# Nanobody substitutions against a PqqD family protein

The target is a PqqD family protein from an Acidobacteriota bacterium.

Target sequence: MAELRIADHAHSVRMDDQVIVADMRSGRYLGLDDVGARVWDLIGEGATRACIVERLSAEYDVAAGVLERDVQRLLQDLLRRRLVECAS

Starting nanobody, numbered sequentially along its chain: QVKLEESGGGLVQAGGSLRLSCAASGSTFGILTMGWFRQAPGKEREFVADIGSAGNAAYYADSVKGRFTIYRDNYKNTVYLQMNSLKPEDTAVYYCNAYDMETGEDYWGQGTQVTVSS

In silico complex, binder last:
Amino acid sequence: MAELRIADHAHSVRMDDQVIVADMRSGRYLGLDDVGARVWDLIGEGATRACIVERLSAEYDVAAGVLERDVQRLLQDLLRRRLVECAS
Amino acid sequence: QVKLEESGGGLVQAGGSLRLSCAASGSTFGILTMGWFRQAPGKEREFVADIGSAGNAAYYADSVKGRFTIYRDNYKNTVYLQMNSLKPEDTAVYYCNAYDMETGEDYWGQGTQVTVSS
Repeated sequence: MAELRIADHAHSVRMDDQVIVADMRSGRYLGLDDVGARVWDLIGEGATRACIVERLSAEYDVAAGVLERDVQRLLQDLLRRRLVECAS
Repeated sequence: QVKLEESGGGLVQAGGSLRLSCAASGSTFGILTMGWFRQAPGKEREFVADIGSAGNAAYYADSVKGRFTIYRDNYKNTVYLQMNSLKPEDTAVYYCNAYDMETGEDYWGQGTQVTVSS
């Protein structure tokens, strides 16, 4: 499984249950809701995609298939924006 | 094939607010990254905001930071751009955009005019 990491140019700050990410290359910013913020935290802790889905399944009462799809789409979006990178 | 229909543009005084809407029809709304670009006269089209298909992540240009909010209603297949504290430099044609992550294709609306007067 590919390991994920926060890109060096992505700097974040927590605001209540949300996370704001500044993209230092472009000056643009990303707002993550409570679920997105939790995914961001887990990536910062070095979690794999599978581990993220497993931990969120334990934390949220959401159907497993829906959660897996939503997490996959969020990760692909973060990778496309180069805010998250594959470690290898 | 995705079709996009914008609405909500108009004339507003500086400091005012508008809400743009973009309704998507066609297949796959749930996989689309939806957003807004704008083009002022004599300038190139520029990114304003978009929101991922799951609705967990909203991405903004620095120029609209803290003033614009993007959100989506997957029940209505619609994305919204709430524009507050409008400035004359926000005057532009605003285009709805949808990006299909599976095909790599962009879809565009015909645009809606926003004019901010002082």

All structures and binding outcomes here are computed predictions, not measurements.

## Ala54 to His and Tyr59 to Leu

The first candidate changes two residues in the binder's CDR2 loop. Ala54, which grazes target Asp70, becomes His. Tyr59, which hydrogen bonds to target Asp23 and rests against Arg28, Tyr29, Leu30 and Arg81, becomes Leu.

The pair underperforms the starting design in silico and is dropped. No reliable pose emerges to show which substitution is responsible.

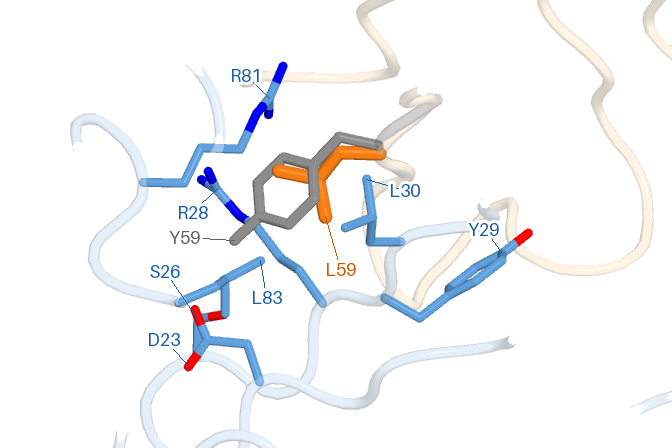
Tyr59 to Leu, overlaid on the earlier pose, with the old side chain gray, the new one orange and target residues, including Asp23, Arg28 and Leu30, blue. Only one of the repeated predictions is pictured each time, with dashes for its possible hydrogen bonds; some don't hold up in repeat predictions, and the text doesn't count them.

## Ile31 to Val

Binder Ile31, in CDR1, only brushes target Arg73. Shortening it to Val makes no appreciable difference in silico, so Ile stays. Val makes the same glancing contact, while binder Asn56 settles against target Val35. The missing carbon probably contributes little.

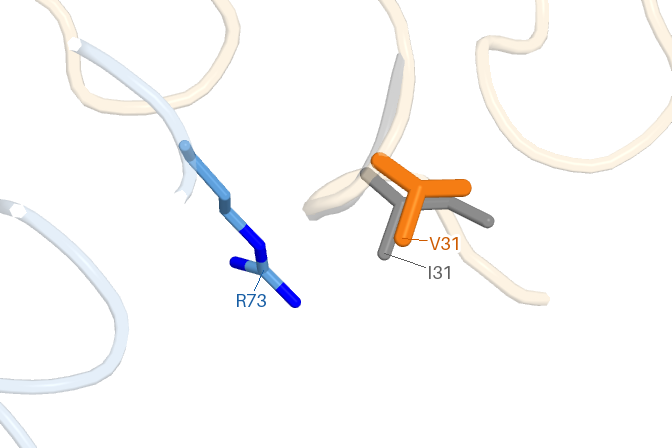
Ile31 to Val beside target Arg73.

## Gly30 to Ser

Binder Gly30, in CDR1, hydrogen bonds through its backbone to target Arg73. With Ser here, the candidate performs on a par with the starting design and is not kept. The bond persists, as is plausible for a contact that needs no side chain.

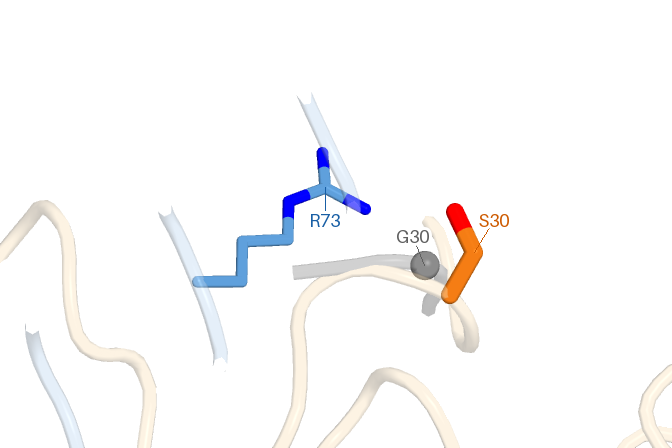
Gly30 to Ser beside target Arg73.

## Ala58 to Leu

In CDR2, binder Ala58 shares a backbone hydrogen bond with Gly31, on a target strand. Replacing it with Leu gives a candidate that underperforms in silico, and Ala is retained. The complex cannot be modelled with confidence, and the backbone contact does not explain the setback.

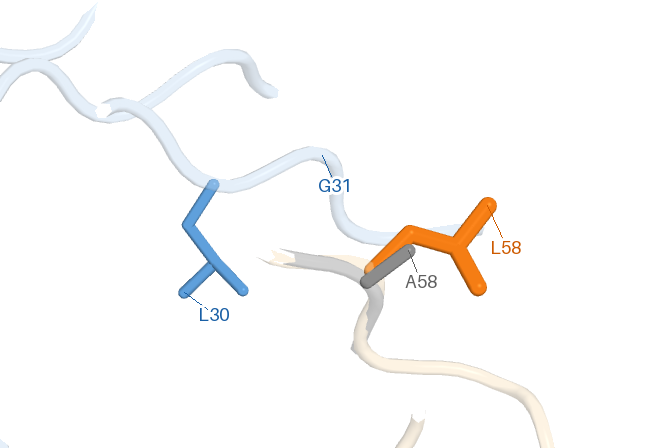
Ala58 to Leu near target Leu30 and Gly31.

## Gly30 to Ser and Gly55 to Phe

This candidate combines Gly30 to Ser, at the binder's backbone bond to target Arg73, with Gly55 to Phe in CDR2, where the glycine scarcely reaches target Asp33. In silico it outperforms the starting design by a wide margin, and both substitutions are carried forward.

Phe55 nestles against target Val35, Gly36, Asp70, Val71 and Leu74, a largely nonpolar patch formed by helices. Two backbone hydrogen bonds disappear: binder position 30 to target Arg73, and binder Asn56 to target Asp33. Since Ser30 alone changes little, the gain most likely comes from Phe55, whose ring can cover hydrophobic surface that glycine cannot.

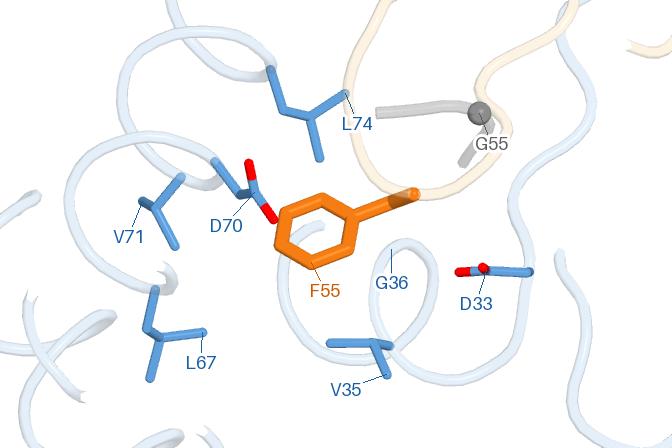
Gly55 to Phe, with the old binder overlaid on the new pose, among target residues including Val35, Val71 and Leu74.

## Phe55 to Asn and Ala57 to Val

Binder Phe55, on the nonpolar patch, becomes Asn, while Ala57, in faint contact with target Leu30, Gly31, Leu32 and Leu74, becomes Val. The candidate greatly underperforms the best design so far and is discarded.

It has no dependable pose. A small polar amide is probably a poor replacement for the ring, although Val57 may share the blame.

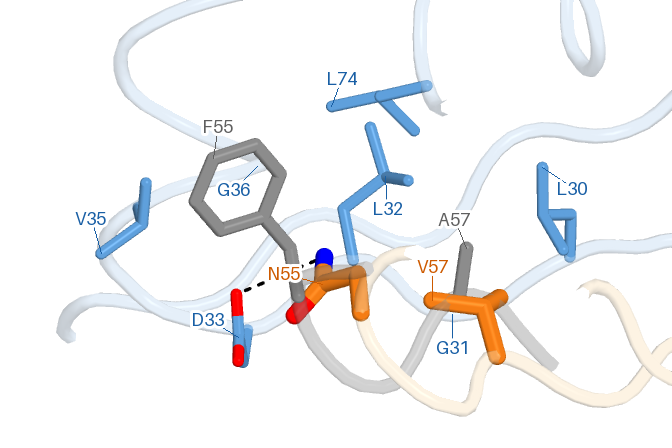
Phe55 to Asn and Ala57 to Val near target Leu30, Leu32, Val35 and Leu74.

## Tyr59 to Met

Binder Tyr59 now lies against target Arg28, Tyr29, Leu30 and Arg81, without its initial bond to Asp23. The candidate with Met here outperforms the best design so far in silico and takes its place.

Met59 touches the same residues, while contacts lapse between binder Asp62 and target Gly27, and binder Met101 and target Asp77. The contacts alone do not explain the gain. A flexible, unbranched chain may fit more comfortably between the leucine and the arginine stems.

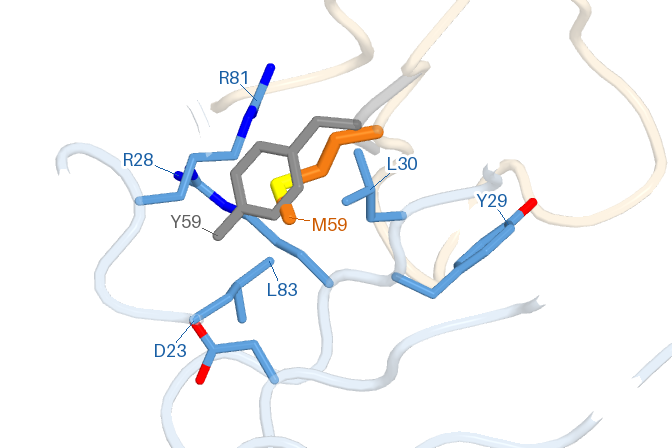
Tyr59 to Met among target Arg28, Tyr29, Leu30 and Arg81.

## Phe55 to Arg and Met59 to Phe

Arg replaces binder Phe55 on the helical patch, and Phe replaces Met59 against the target's strand and Arg81. Together they underperform severely in silico, and neither is kept.

No convincing complex is predicted. Burying a charge among valines and leucine would be costly, and a rigid ring may suit position 59 less well than Met, but the effects cannot be separated.

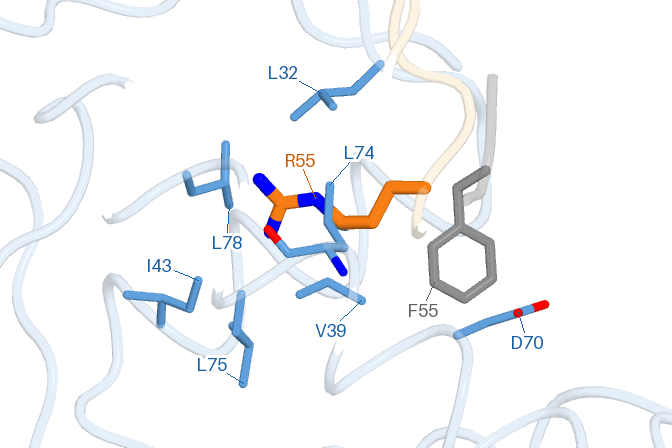
Phe55 to Arg, overlaid on the earlier pose, near target Leu32, Asp70 and Leu74.

## Asp50 to Tyr and Phe55 to Thr

Binder Asp50, in CDR2, forms a salt bridge with target Arg81. Here it becomes Tyr, and Phe55, on the nonpolar patch, becomes Thr. The result underperforms the best design so far by a large margin and is set aside.

The pose is uncertain. Removing a charge pair and shrinking a hydrophobic anchor could each account for the loss.

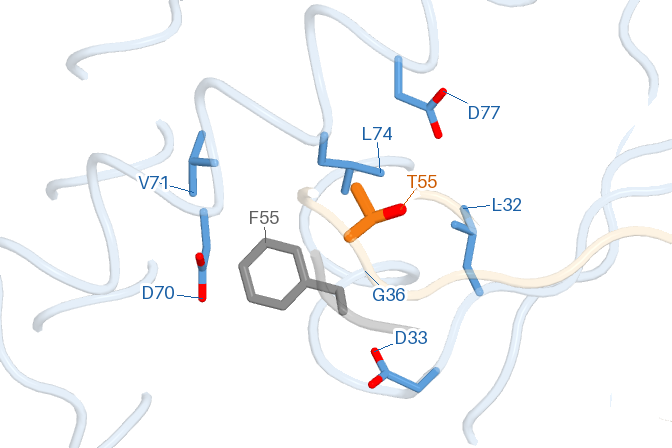
Phe55 to Thr, overlaid on the earlier pose, near target Gly36, Val71 and Leu74.

## Ala58 to Arg

Binder Ala58, whose backbone pairs with target Gly31, becomes Arg. Performance in silico is essentially unchanged, and Ala stays. Arg58 preserves the bond, suggesting that this position can accommodate a long side chain without profiting from it.

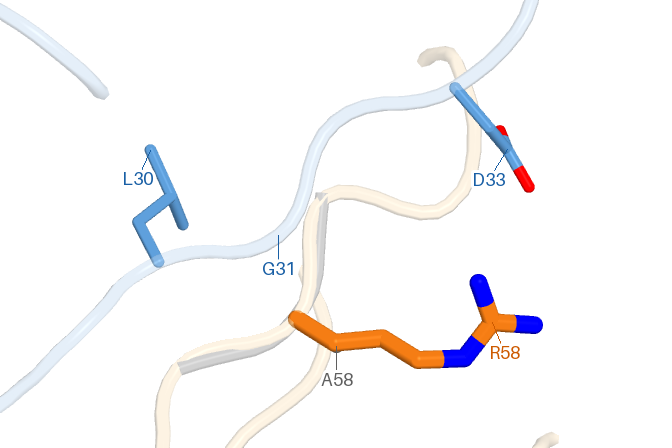
Ala58 to Arg near target Leu30, Gly31 and Asp33.

## Asp50 to Asn

Asn replaces binder Asp50, the salt-bridge partner of target Arg81. This candidate underperforms sharply in silico, so Asp is retained.

No trustworthy pose results. Because Asn is nearly the same size and shape as Asp but neutral, the comparison points to the negative charge as the important feature.

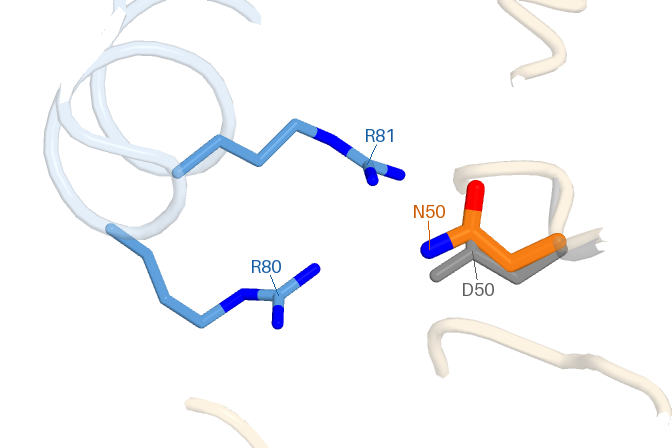
Asp50 to Asn, overlaid on the earlier pose, beside target Arg80 and Arg81.

## Ala54 to Asn

Binder Ala54 sits against target Asp70. With Asn in its place, the design underperforms in silico and is not adopted.

Asn54 keeps that contact and hydrogen bonds to both the backbone and side chain of Asp70. Binder Met101 regains target Asp77, and binder Phe55 adds a backbone bond to target Asp33 but loses touch with Val71. The new bonds may not repay the cost of stripping water from polar groups and unsettling the neighboring ring.

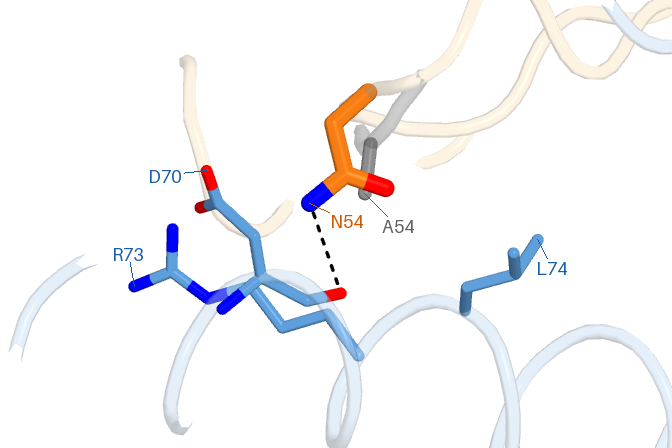
Ala54 to Asn near target Asp70, Arg73 and Leu74.

## Thr33 to Gln and Ala58 to Met

Binder Thr33, in CDR1, lightly touches target Asp77, Arg80 and Arg81. It becomes Gln, while Ala58, paired with target Gly31, becomes Met. In silico the combination heavily underperforms the best design so far, which stands.

Gln33 hydrogen bonds to target Asp77 and Arg80, Met58 keeps the backbone bond, and binder Met101 meets target Asp77. These seemingly favorable contacts leave the loss unexplained, and neither substitution can be singled out.

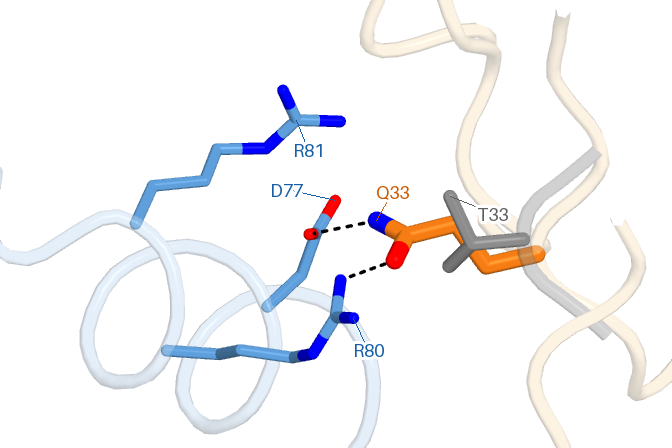
Thr33 to Gln beside target Asp77, Arg80 and Arg81.

## Phe29 to Asp

Binder Phe29, in CDR1, has no consistent contact with the target. Changing it to Asp yields a candidate that outperforms in silico and becomes the best design so far.

The backbones of binder Asp29 and Ile31 now hydrogen bond to target Arg73, and binder Leu32 leans on target Arg73 and Gln76. These contacts involve the main chain and neighboring residues, so Asp probably helps the loop settle differently. Its negative charge may also suit the vicinity of an arginine.

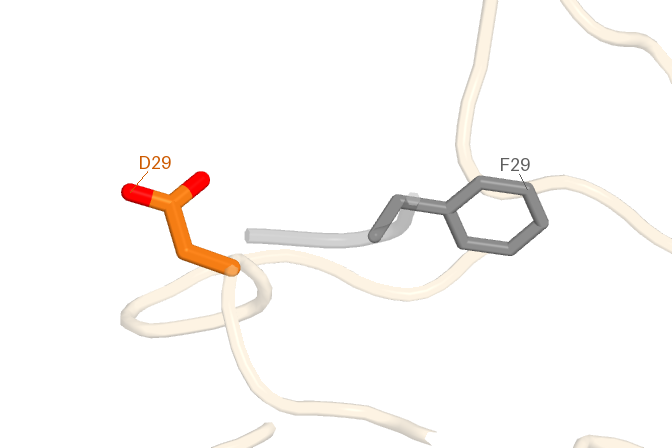
Phe29 to Asp, with the old binder overlaid on the new pose and no target residue near enough to draw.

## Asp50 to Ser and Phe55 to Leu

Ser replaces binder Asp50, opposite target Arg81, and Leu replaces Phe55, which contacts target Val35, Asp70, Val71 and Leu74. The candidate underperforms drastically in silico and is rejected.

Its placement on the target is unresolved. Losing the charge could be enough, as Asn50 suggests, so whether Leu can stand in for Phe remains open.

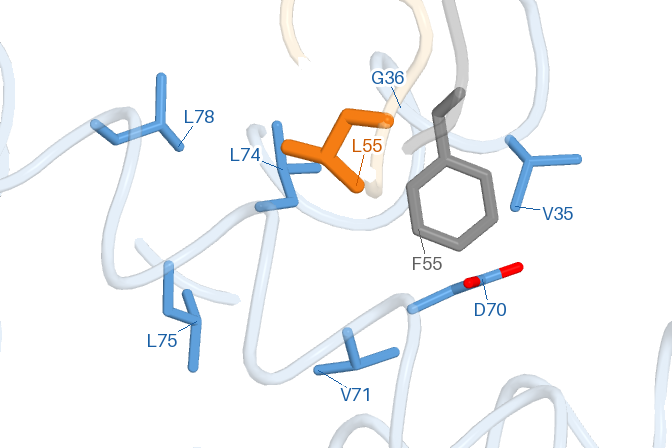
Phe55 to Leu, overlaid on the earlier pose, near target Val35, Val71 and Leu74.

## Ala58 to Ile

Ile takes the place of binder Ala58 opposite target Gly31. The candidate roughly matches the best design so far and is not carried forward.

The backbone bond survives. Binder Phe55 gains a backbone bond to target Asp33, which binder Asn56 also touches, while binder Thr33 loses a hydrogen bond to target Arg80. These shifts may offset one another.

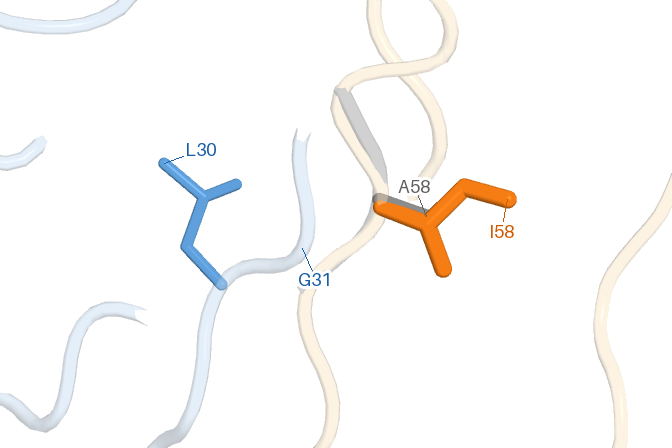
Ala58 to Ile near target Leu30 and Gly31.

## Ile51 to Leu

Binder Ile51, a CDR2 residue in marginal contact with target Arg81, becomes Leu. The two designs are about level in silico, and Ile remains.

Leu51 is equally peripheral, which probably explains the small effect. Binder Asn56 now touches and hydrogen bonds to target Asp33, while binder Thr33 gives up its bond to target Arg80.

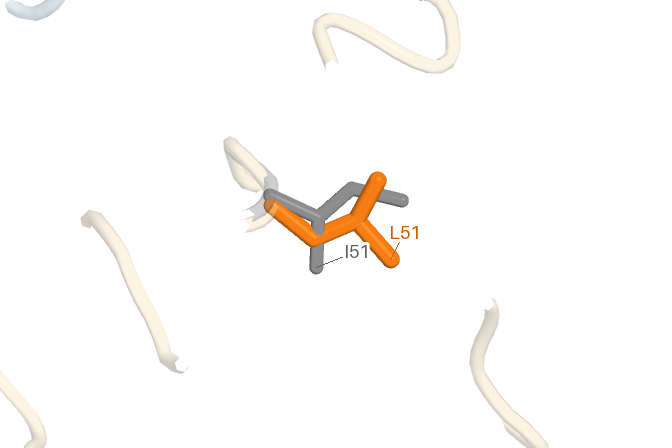
Ile51 to Leu, with no target residue close enough to be shown.

## The design with Phe29 to Asp, Gly30 to Ser, Gly55 to Phe and Tyr59 to Met

The best design overall carries these four substitutions. It far outperforms the starting nanobody in silico, and its interface is predicted with confidence.

Final sequence: QVKLEESGGGLVQAGGSLRLSCAASGSTDSILTMGWFRQAPGKEREFVADIGSAFNAAMYADSVKGRFTIYRDNYKNTVYLQMNSLKPEDTAVYYCNAYDMETGEDYWGQGTQVTVSS

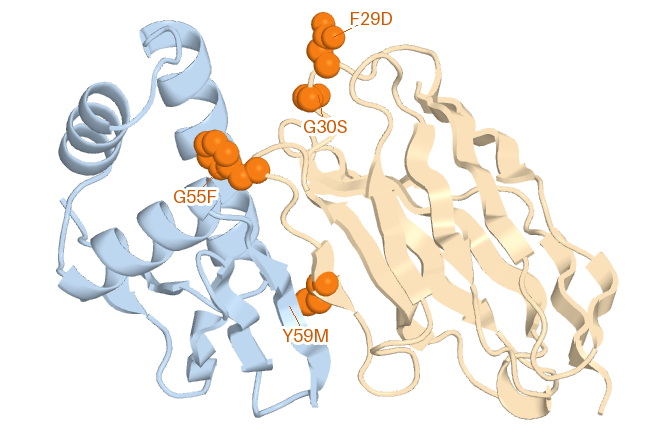
The whole final complex, with the target pale blue, the binder pale orange and the side chains that differ from the start as orange spheres.

## What the target wants from a binder

The predictions favor an interface built around CDR2: a large hydrophobic side chain, Phe, at binder position 55 against target Val35, Val71 and Leu74; a negative charge at 50 facing target Arg81; and flexible, nonpolar Met at 59 against target Arg28, Tyr29, Leu30 and Arg81. Small Ala is preferred to Asn at binder position 54.

Binder residues 58 and 60 pair through their backbones with target Gly31 and Tyr29, and no larger side chain tried at 58 improves on Ala. In CDR1, the models favor Asp29, with the loop's backbone engaging target Arg73. Binder Thr33, Tyr99 and Asp106 surround target Arg80, supplying a hydrogen bond, an aromatic contact and a salt bridge.

The predictions argue against neutralizing binder Asp50 and, less directly, against polar or charged residues at 55, which are tried only alongside other substitutions. They also caution against adding hydrogen bonds for their own sake, since a candidate can gain them and still lose predicted binding.